A binder for this site on the DUF4825 domain-containing protein of Desulfotruncus arcticus must cover nonpolar side chains that lie among acidic and basic ones. Excluding water from the former is favorable, but burying the latter without partners is costly.

Target sequence: MLQYKSPYIGDASNVSNLLNELPFGEYKNKISLDTEKEPYGLSADYDLTQFHESDMDFIYKTILRNSAVLFSLIENLDTIRYNIKMGNSSYNYEFTRSSLEKIYFDQDLREYSRDQGEFAKLISFKDIPSLLPRPR

Starting 78-residue minibinder: MDEELKEEIIERVREILAEVSNPEVRELFLEYVRAMLRGDEDAWKEVRRQITDREDYEKFADLAFILTIFVRVERREQ

Structure prediction before any mutation:
Amino acid sequence: MLQYKSPYIGDASNVSNLLNELPFGEYKNKISLDTEKEPYGLSADYDLTQFHESDMDFIYKTILRNSAVLFSLIENLDTIRYNIKMGNSSYNYEFTRSSLEKIYFDQDLREYSRDQGEFAKLISFKDIPSLLPRPR
Amino acid sequence: MDEELKEEIIERVREILAEVSNPEVRELFLEYVRAMLRGDEDAWKEVRRQITDREDYEKFADLAFILTIFVRVERREQ
Repeated sequence: MLQYKSPYIGDASNVSNLLNELPFGEYKNKISLDTEKEPYGLSADYDLTQFHESDMDFIYKTILRNSAVLFSLIENLDTIRYNIKMGNSSYNYEFTRSSLEKIYFDQDLREYSRDQGEFAKLISFKDIPSLLPRPR
Repeated sequence: MDEELKEEIIERVREILAEVSNPEVRELFLEYVRAMLRGDEDAWKEVRRQITDREDYEKFADLAFILTIFVRVERREQ
């Protein structure tokens, strides 16, 4: 995966190829880049219709980890938005580099892409709990 | 795959399995690992249905992420 390391979000082909290697890559439809001014953003559309709402904690944790990988490898990316379709339902999630660094990783995520040893620590990172509230 | 990455993945999988105290859940996790290594990336759906404890569910989500990355990286490098 270090082959996707880039200082710039503007390479749509590189970003799309990286997303294809991550979990749920086969369900990705469309990406959009917001690169006119900072904070630079990525929007990704997913069709997860074959999943159930009981899978949402699993989905949320997965896209959180995907976001950490994207922030580690794409050095000027600041925000990632996920637009998830599940049949007739839609779910929108947003992750920022600063919030992930502050809440979960306690370091600059770019540090994890310095070499393969550091990258292995990122993908094996433990204790990221699901944040979705349980229904009453 | 790079040997450092592979070694870290193997160690993390071993740690996850050791942290599962329920032997029936640990066997479910082992069945999942075997299914992923055979290329059945949809195996998580049936395994997830059988997990009722929140801590076990969180450990399974960690395992699924690591194994998915491992399998996709290995497949690409063939």

Binder helix 4 runs across the site, flanked by helices 1 and 3. Each step edits the current lead, initially the starting design. Residues belong to the binder unless marked as the target's. All structures and binding outcomes are computational estimates, and none has been measured.

## Step 1

R12→D replaces a helix 1 arginine touching target S124 and K126, and E58→Y a helix 4 glutamate against target S130. Predicted affinity declines sharply from the current lead. D12 pairs with target K126 while E19 loses that salt bridge, and Y58 lies against target K61, P129 and S130. These plausible contacts leave the loss unexplained.

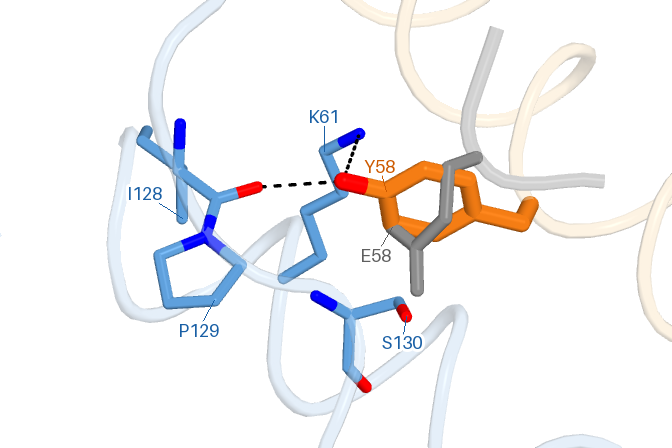
E58→Y with target K61, P129 and S130; close-ups show the old side chain in gray, the new in orange and target residues in blue. In every panel, a dashed line is a polar contact in that particular model; the text follows the consensus of the predictions, so the two can differ.

## Step 2

W44→Y shrinks a helix 3 ring resting on target F51, D55 and F58, while E58→P replaces the neighbor of target S130. The variant's predicted effect is to reduce binding. Y44 keeps no lasting contact and P58 only grazes target K61. Lost aromatic packing or proline's strain on the helix could be responsible.

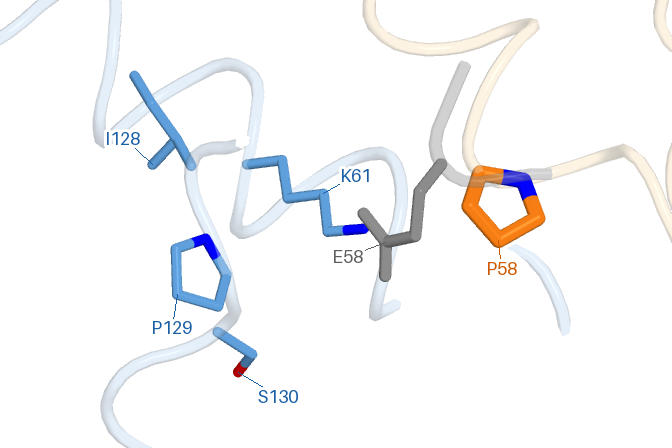
E58→P with target K61, P129 and S130.

## Step 3

In helix 4, Y57→F alters a tyrosine hydrogen-bonded to the backbone of target F58, and I69→R an isoleucine against target M1 and I123. The interface is predicted to bind far worse. No reliable pose emerges, so new contacts are unknown, but charge in a nonpolar patch is a plausible cause.

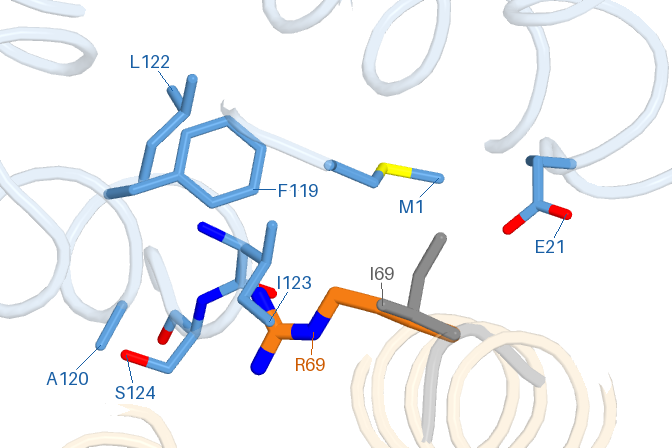
I69→R, overlaid on the earlier design's pose, with target M1, F119 and I123.

## Step 4

E4→L and E8→L replace helix 1 glutamates, the first skimming target Q116 and G117, the second resting on target A120. The binder bearing both is predicted to stick better than the current lead, and both edits are carried forward. L4 settles against target Q116, L8 stays on target A120, and D2 gains hydrogen bonds to target M1 and Q116. Leucine probably covers this uncharged surface at a lower desolvation cost.

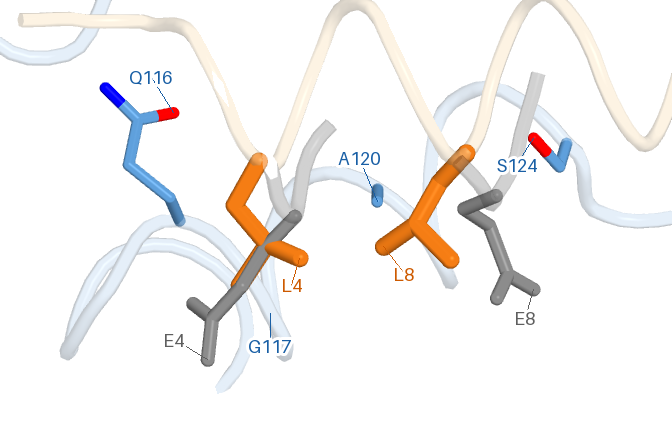
E4→L and E8→L with target Q116, G117 and A120.

## Step 5

L8→M changes the contact with target A120, and E58→D shortens an acid now only brushing target K61 and S130. Predicted affinity declines from the current lead. M8 still meets target A120 and D58 makes a backbone hydrogen bond with target K61, but L4 leaves target Q116. Methionine's flexibility or aspartate's low helix propensity may contribute.

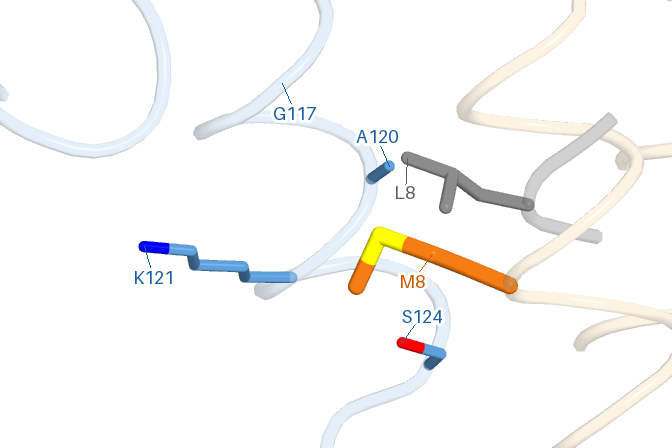
L8→M with target G117, A120 and K121.

## Step 6

K45→A truncates a helix 3 lysine hydrogen-bonded to target Q50, and F65→V replaces a helix 4 ring seated among target P23, R65 and I123. The modelled effect is to reduce binding greatly. A45 has no stable partner, and V65 meets only target T62 and R65. Valine is probably too short to span the ring's nonpolar patch.

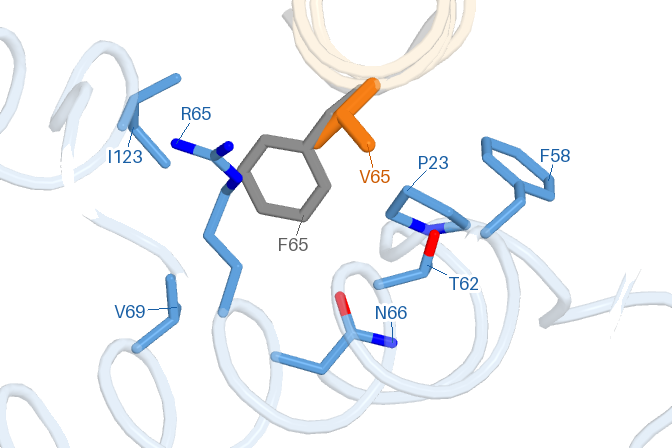
F65→V with target P23, T62, R65 and I123.

## Step 7

L5→Q replaces a helix 1 leucine on target F119 and A120, and W44→F the tryptophan on target F51. For this variant, the interface is expected to bind worse. Q5 touches target Q116 and A120, and F44 shifts to target F58. Each gives up its former aromatic partner, which may explain the decline.

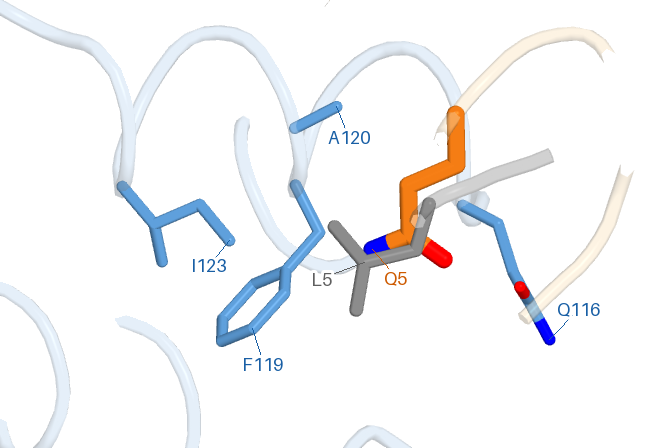
L5→Q with target Q116, F119 and A120.

## Step 8

In helix 4, I66→Q alters a marginal contact with target I123 and S124, and R76→T an arginine bonded to target Q3 and E21. This binder is predicted to stick far worse than the current lead. Q66 hydrogen-bonds to the backbone of target I123, and T76 to target E21. These neutral bonds may not repay the lost salt bridge to that glutamate.

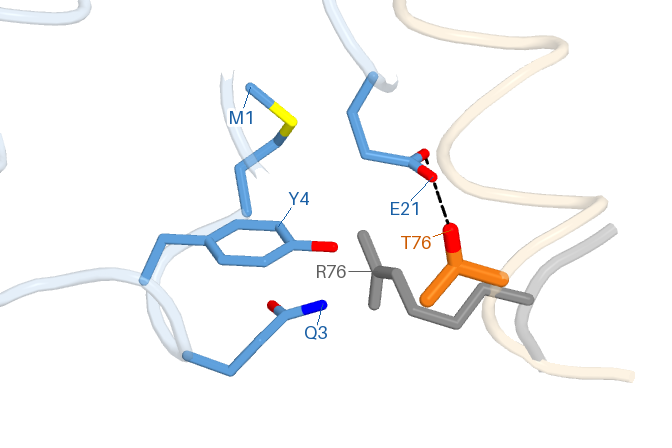
R76→T with target Q3 and E21.

## Step 9

D2→H replaces a loop aspartate hydrogen-bonded to target Q116 and the backbone of target M1; E15→D shortens a helix 1 acid near target K126. Computed affinity falls below the current lead's. H2 retains only glancing contacts and D15 nothing persistent, so the lost hydrogen bonds are a likely cause.

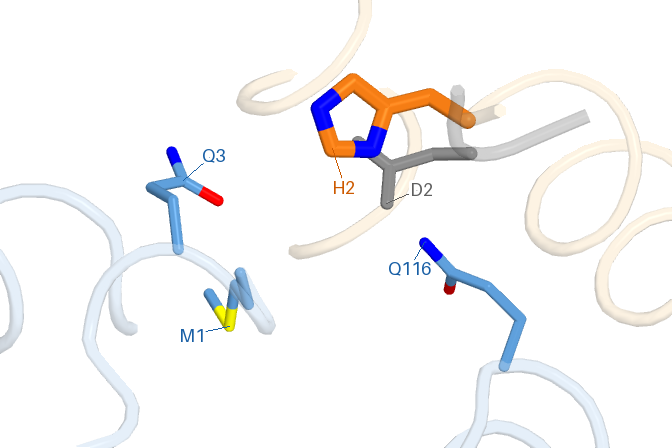
D2→H with target M1, Q3 and Q116.

## Step 10

L5→E replaces the leucine on target F119 and A120, and E58→S the acid near target K61 and S130. The predicted effect is a large reduction in binding. E5 touches only target Q116, while S58 skims target K61. As with glutamine, a polar side chain at position 5 seems ill suited to the nonpolar patch.

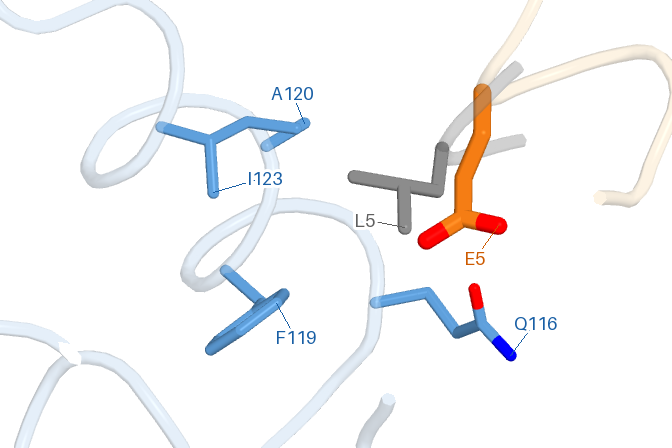
L5→E with target Q116, F119 and A120.

## Step 11

L4→F enlarges the residue on target Q116, and E58→D shortens the acid near target K61 and S130. The modelled interface binds far worse. F4 covers target Q116 and G117 and D58 stays peripheral, but L5 loses target F119 and W44 loses target F51. Either edit might unsettle the neighboring packing.

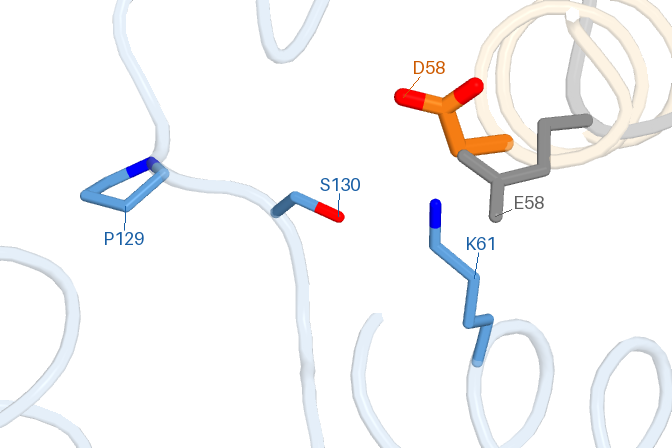
E58→D with target K61, P129 and S130.

## Step 12

E58→D, near target K61 and S130, is combined with F65→V, at the ring contacting target P23, R65 and I123. This binder is expected to stick far worse than the current lead. Its placement is too uncertain to assign contacts, though losing the ring while introducing weak helix formers could undermine helix 4.

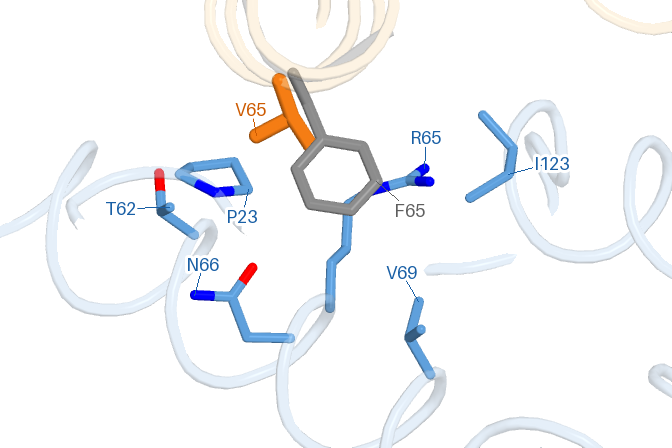
F65→V with target P23, R65 and I123.

## Step 13

R12→P replaces the arginine against target S124 and K126, and Y57→I the tyrosine on target F58. Predicted affinity shows essentially no departure from the current lead, which is retained. P12 keeps target S124, I57 meets target D57 and F58, and R49 pairs with target D55. Such gains may offset the contacts lost by D2 and L4.

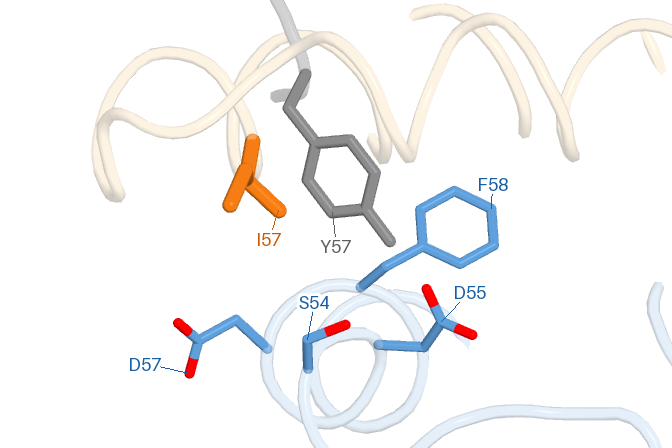
Y57→I with target D55, D57 and F58.

## Step 14

R54→V and F60→Y alter helix 4 residues at the fringe, the first near target D57 and S130, the second near target F58. The computed effect is to reduce binding sharply. V54 lacks a stable contact, and Y60 rests on target F58 while A61 loses that partner. The added hydroxyl may disturb packing, but the cause is unclear.

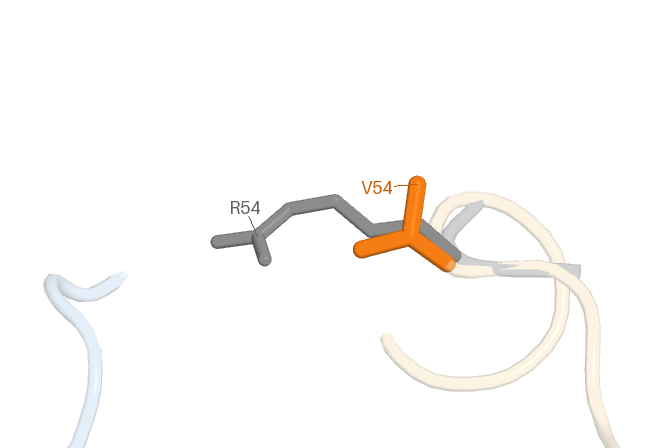
R54→V, with the old binder overlaid on the new pose and no target residue close enough to draw.

## Step 15

In helix 4, E58→L replaces the acid near target K61 and S130, and T68→L a threonine on target P23. The interface is predicted to bind far worse. L58 contacts target K61 and S130 and L68 keeps target P23, yet D2, L4 and L5 lose contacts. Extra bulk at 68 or lost charge at 58 may shift the binder.

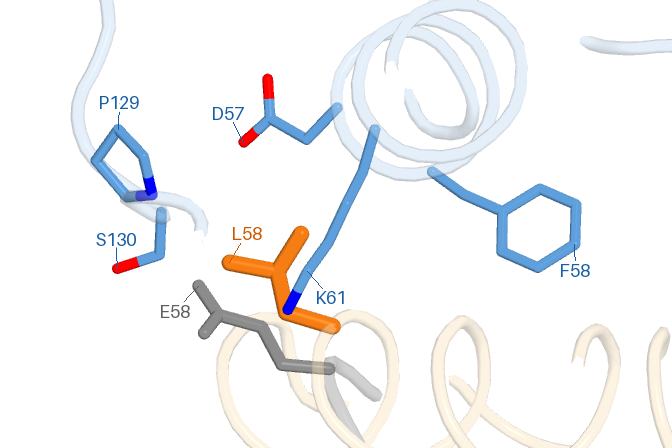
E58→L with target K61, P129 and S130.

## Step 16

R48→Y in helix 3 and R76→M in helix 4 replace arginines salt-bridged to target D55 and E21, respectively. The binder bearing them is predicted to stick far worse than the current lead. Y48 lies on target F58 and M76 on target E21. Packing apparently cannot substitute for charge pairing at these acids.

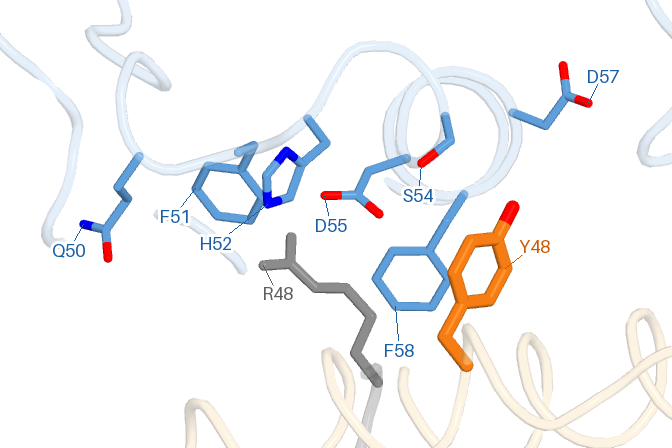
R48→Y with target F51, D55 and F58.

## Step 17

K45→F replaces the lysine hydrogen-bonded to target Q50, and D62→N a helix 4 aspartate salt-bridged to target R65. Predicted affinity improves over the current lead, and both edits are carried forward. F45 lies against target Q50 and F51, while N62 holds target R65 through a hydrogen bond. Unlike alanine, the ring plausibly extends the aromatic cluster around W44, although neither edit is tested alone.

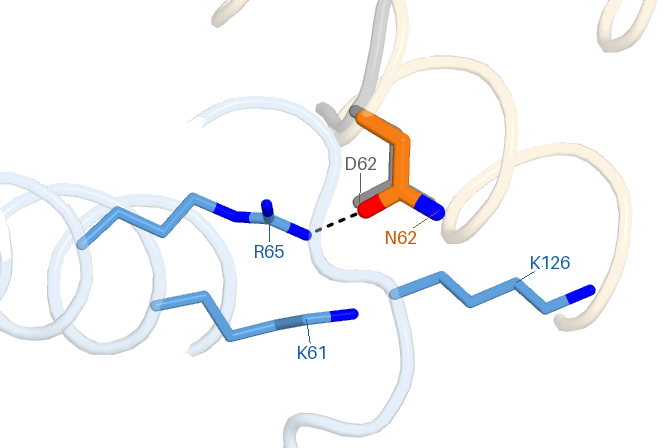
D62→N with target K61, R65 and K126.

## Step 18

E3→S changes a helix 1 residue with no regular partner. R72→K changes a helix 4 arginine that pairs with target E26 and bonds to the backbone of target N20 and L22. The predicted effect is to improve binding, and both edits are kept. K72 preserves the bonds to target E26 and N20 and rests on target E21 and L22. S3 only brushes target Q116, but L4 and L5 gain backbone hydrogen bonds to it, suggesting a better-seated helix 1.

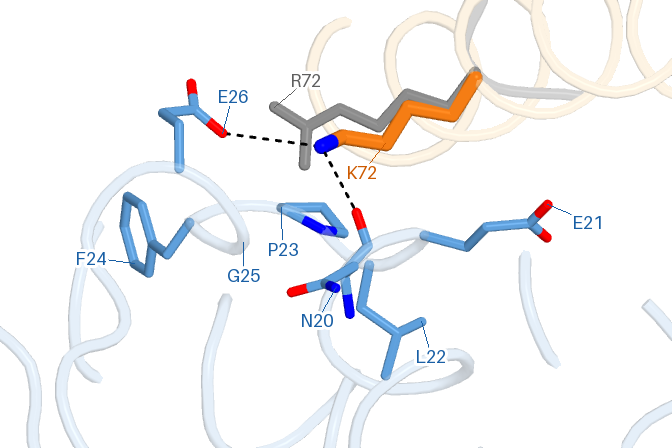
R72→K with target N20, E21, L22 and E26.

## What the predictions favor

The best design carries E3→S, E4→L, E8→L, K45→F, D62→N and R72→K. It is predicted to bind far better than the start, with a confidently modelled interface.

Final sequence: MDSLLKELIIERVREILAEVSNPEVRELFLEYVRAMLRGDEDAWFEVRRQITDREDYEKFANLAFILTIFVKVERREQ

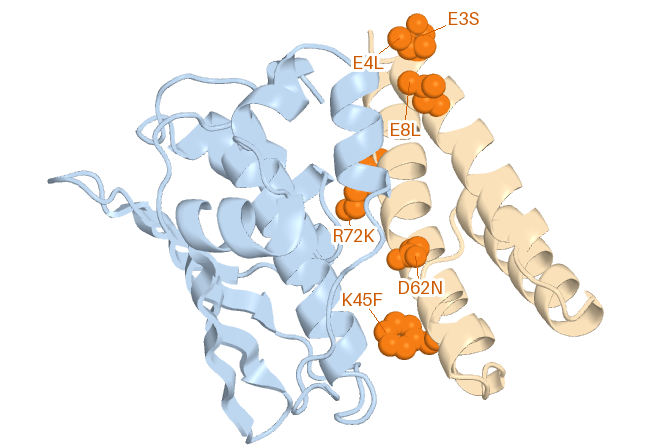
The final complex, with the target in pale blue, the binder in pale orange and side chains that differ from the start as orange spheres.

Because edits come in pairs, preferences at single positions are inferences. The predictions favor a nonpolar center on helix 4, with a large ring at 65 spanning target P23 and I123, and an aliphatic residue at 69 against target M1 and I123. On one flank, leucines at 4, 5 and 8 cover target Q116, F119 and A120. On the other, aromatic W44, F45 and Y57 gather around target F51 and F58.

At the rim, they favor positive charges at 48, 72 and 76, facing target D55, E26 and E21, and hydrogen-bonding side chains at 2 and 62. They disfavor polar residues at 5, a charge at 69, smaller side chains at 44 or 65, and neutral replacements for R48 and R76. Glutamate also appears worth keeping at 58, where it pairs with target K61 in the final model: every variant replacing it has weaker predicted binding.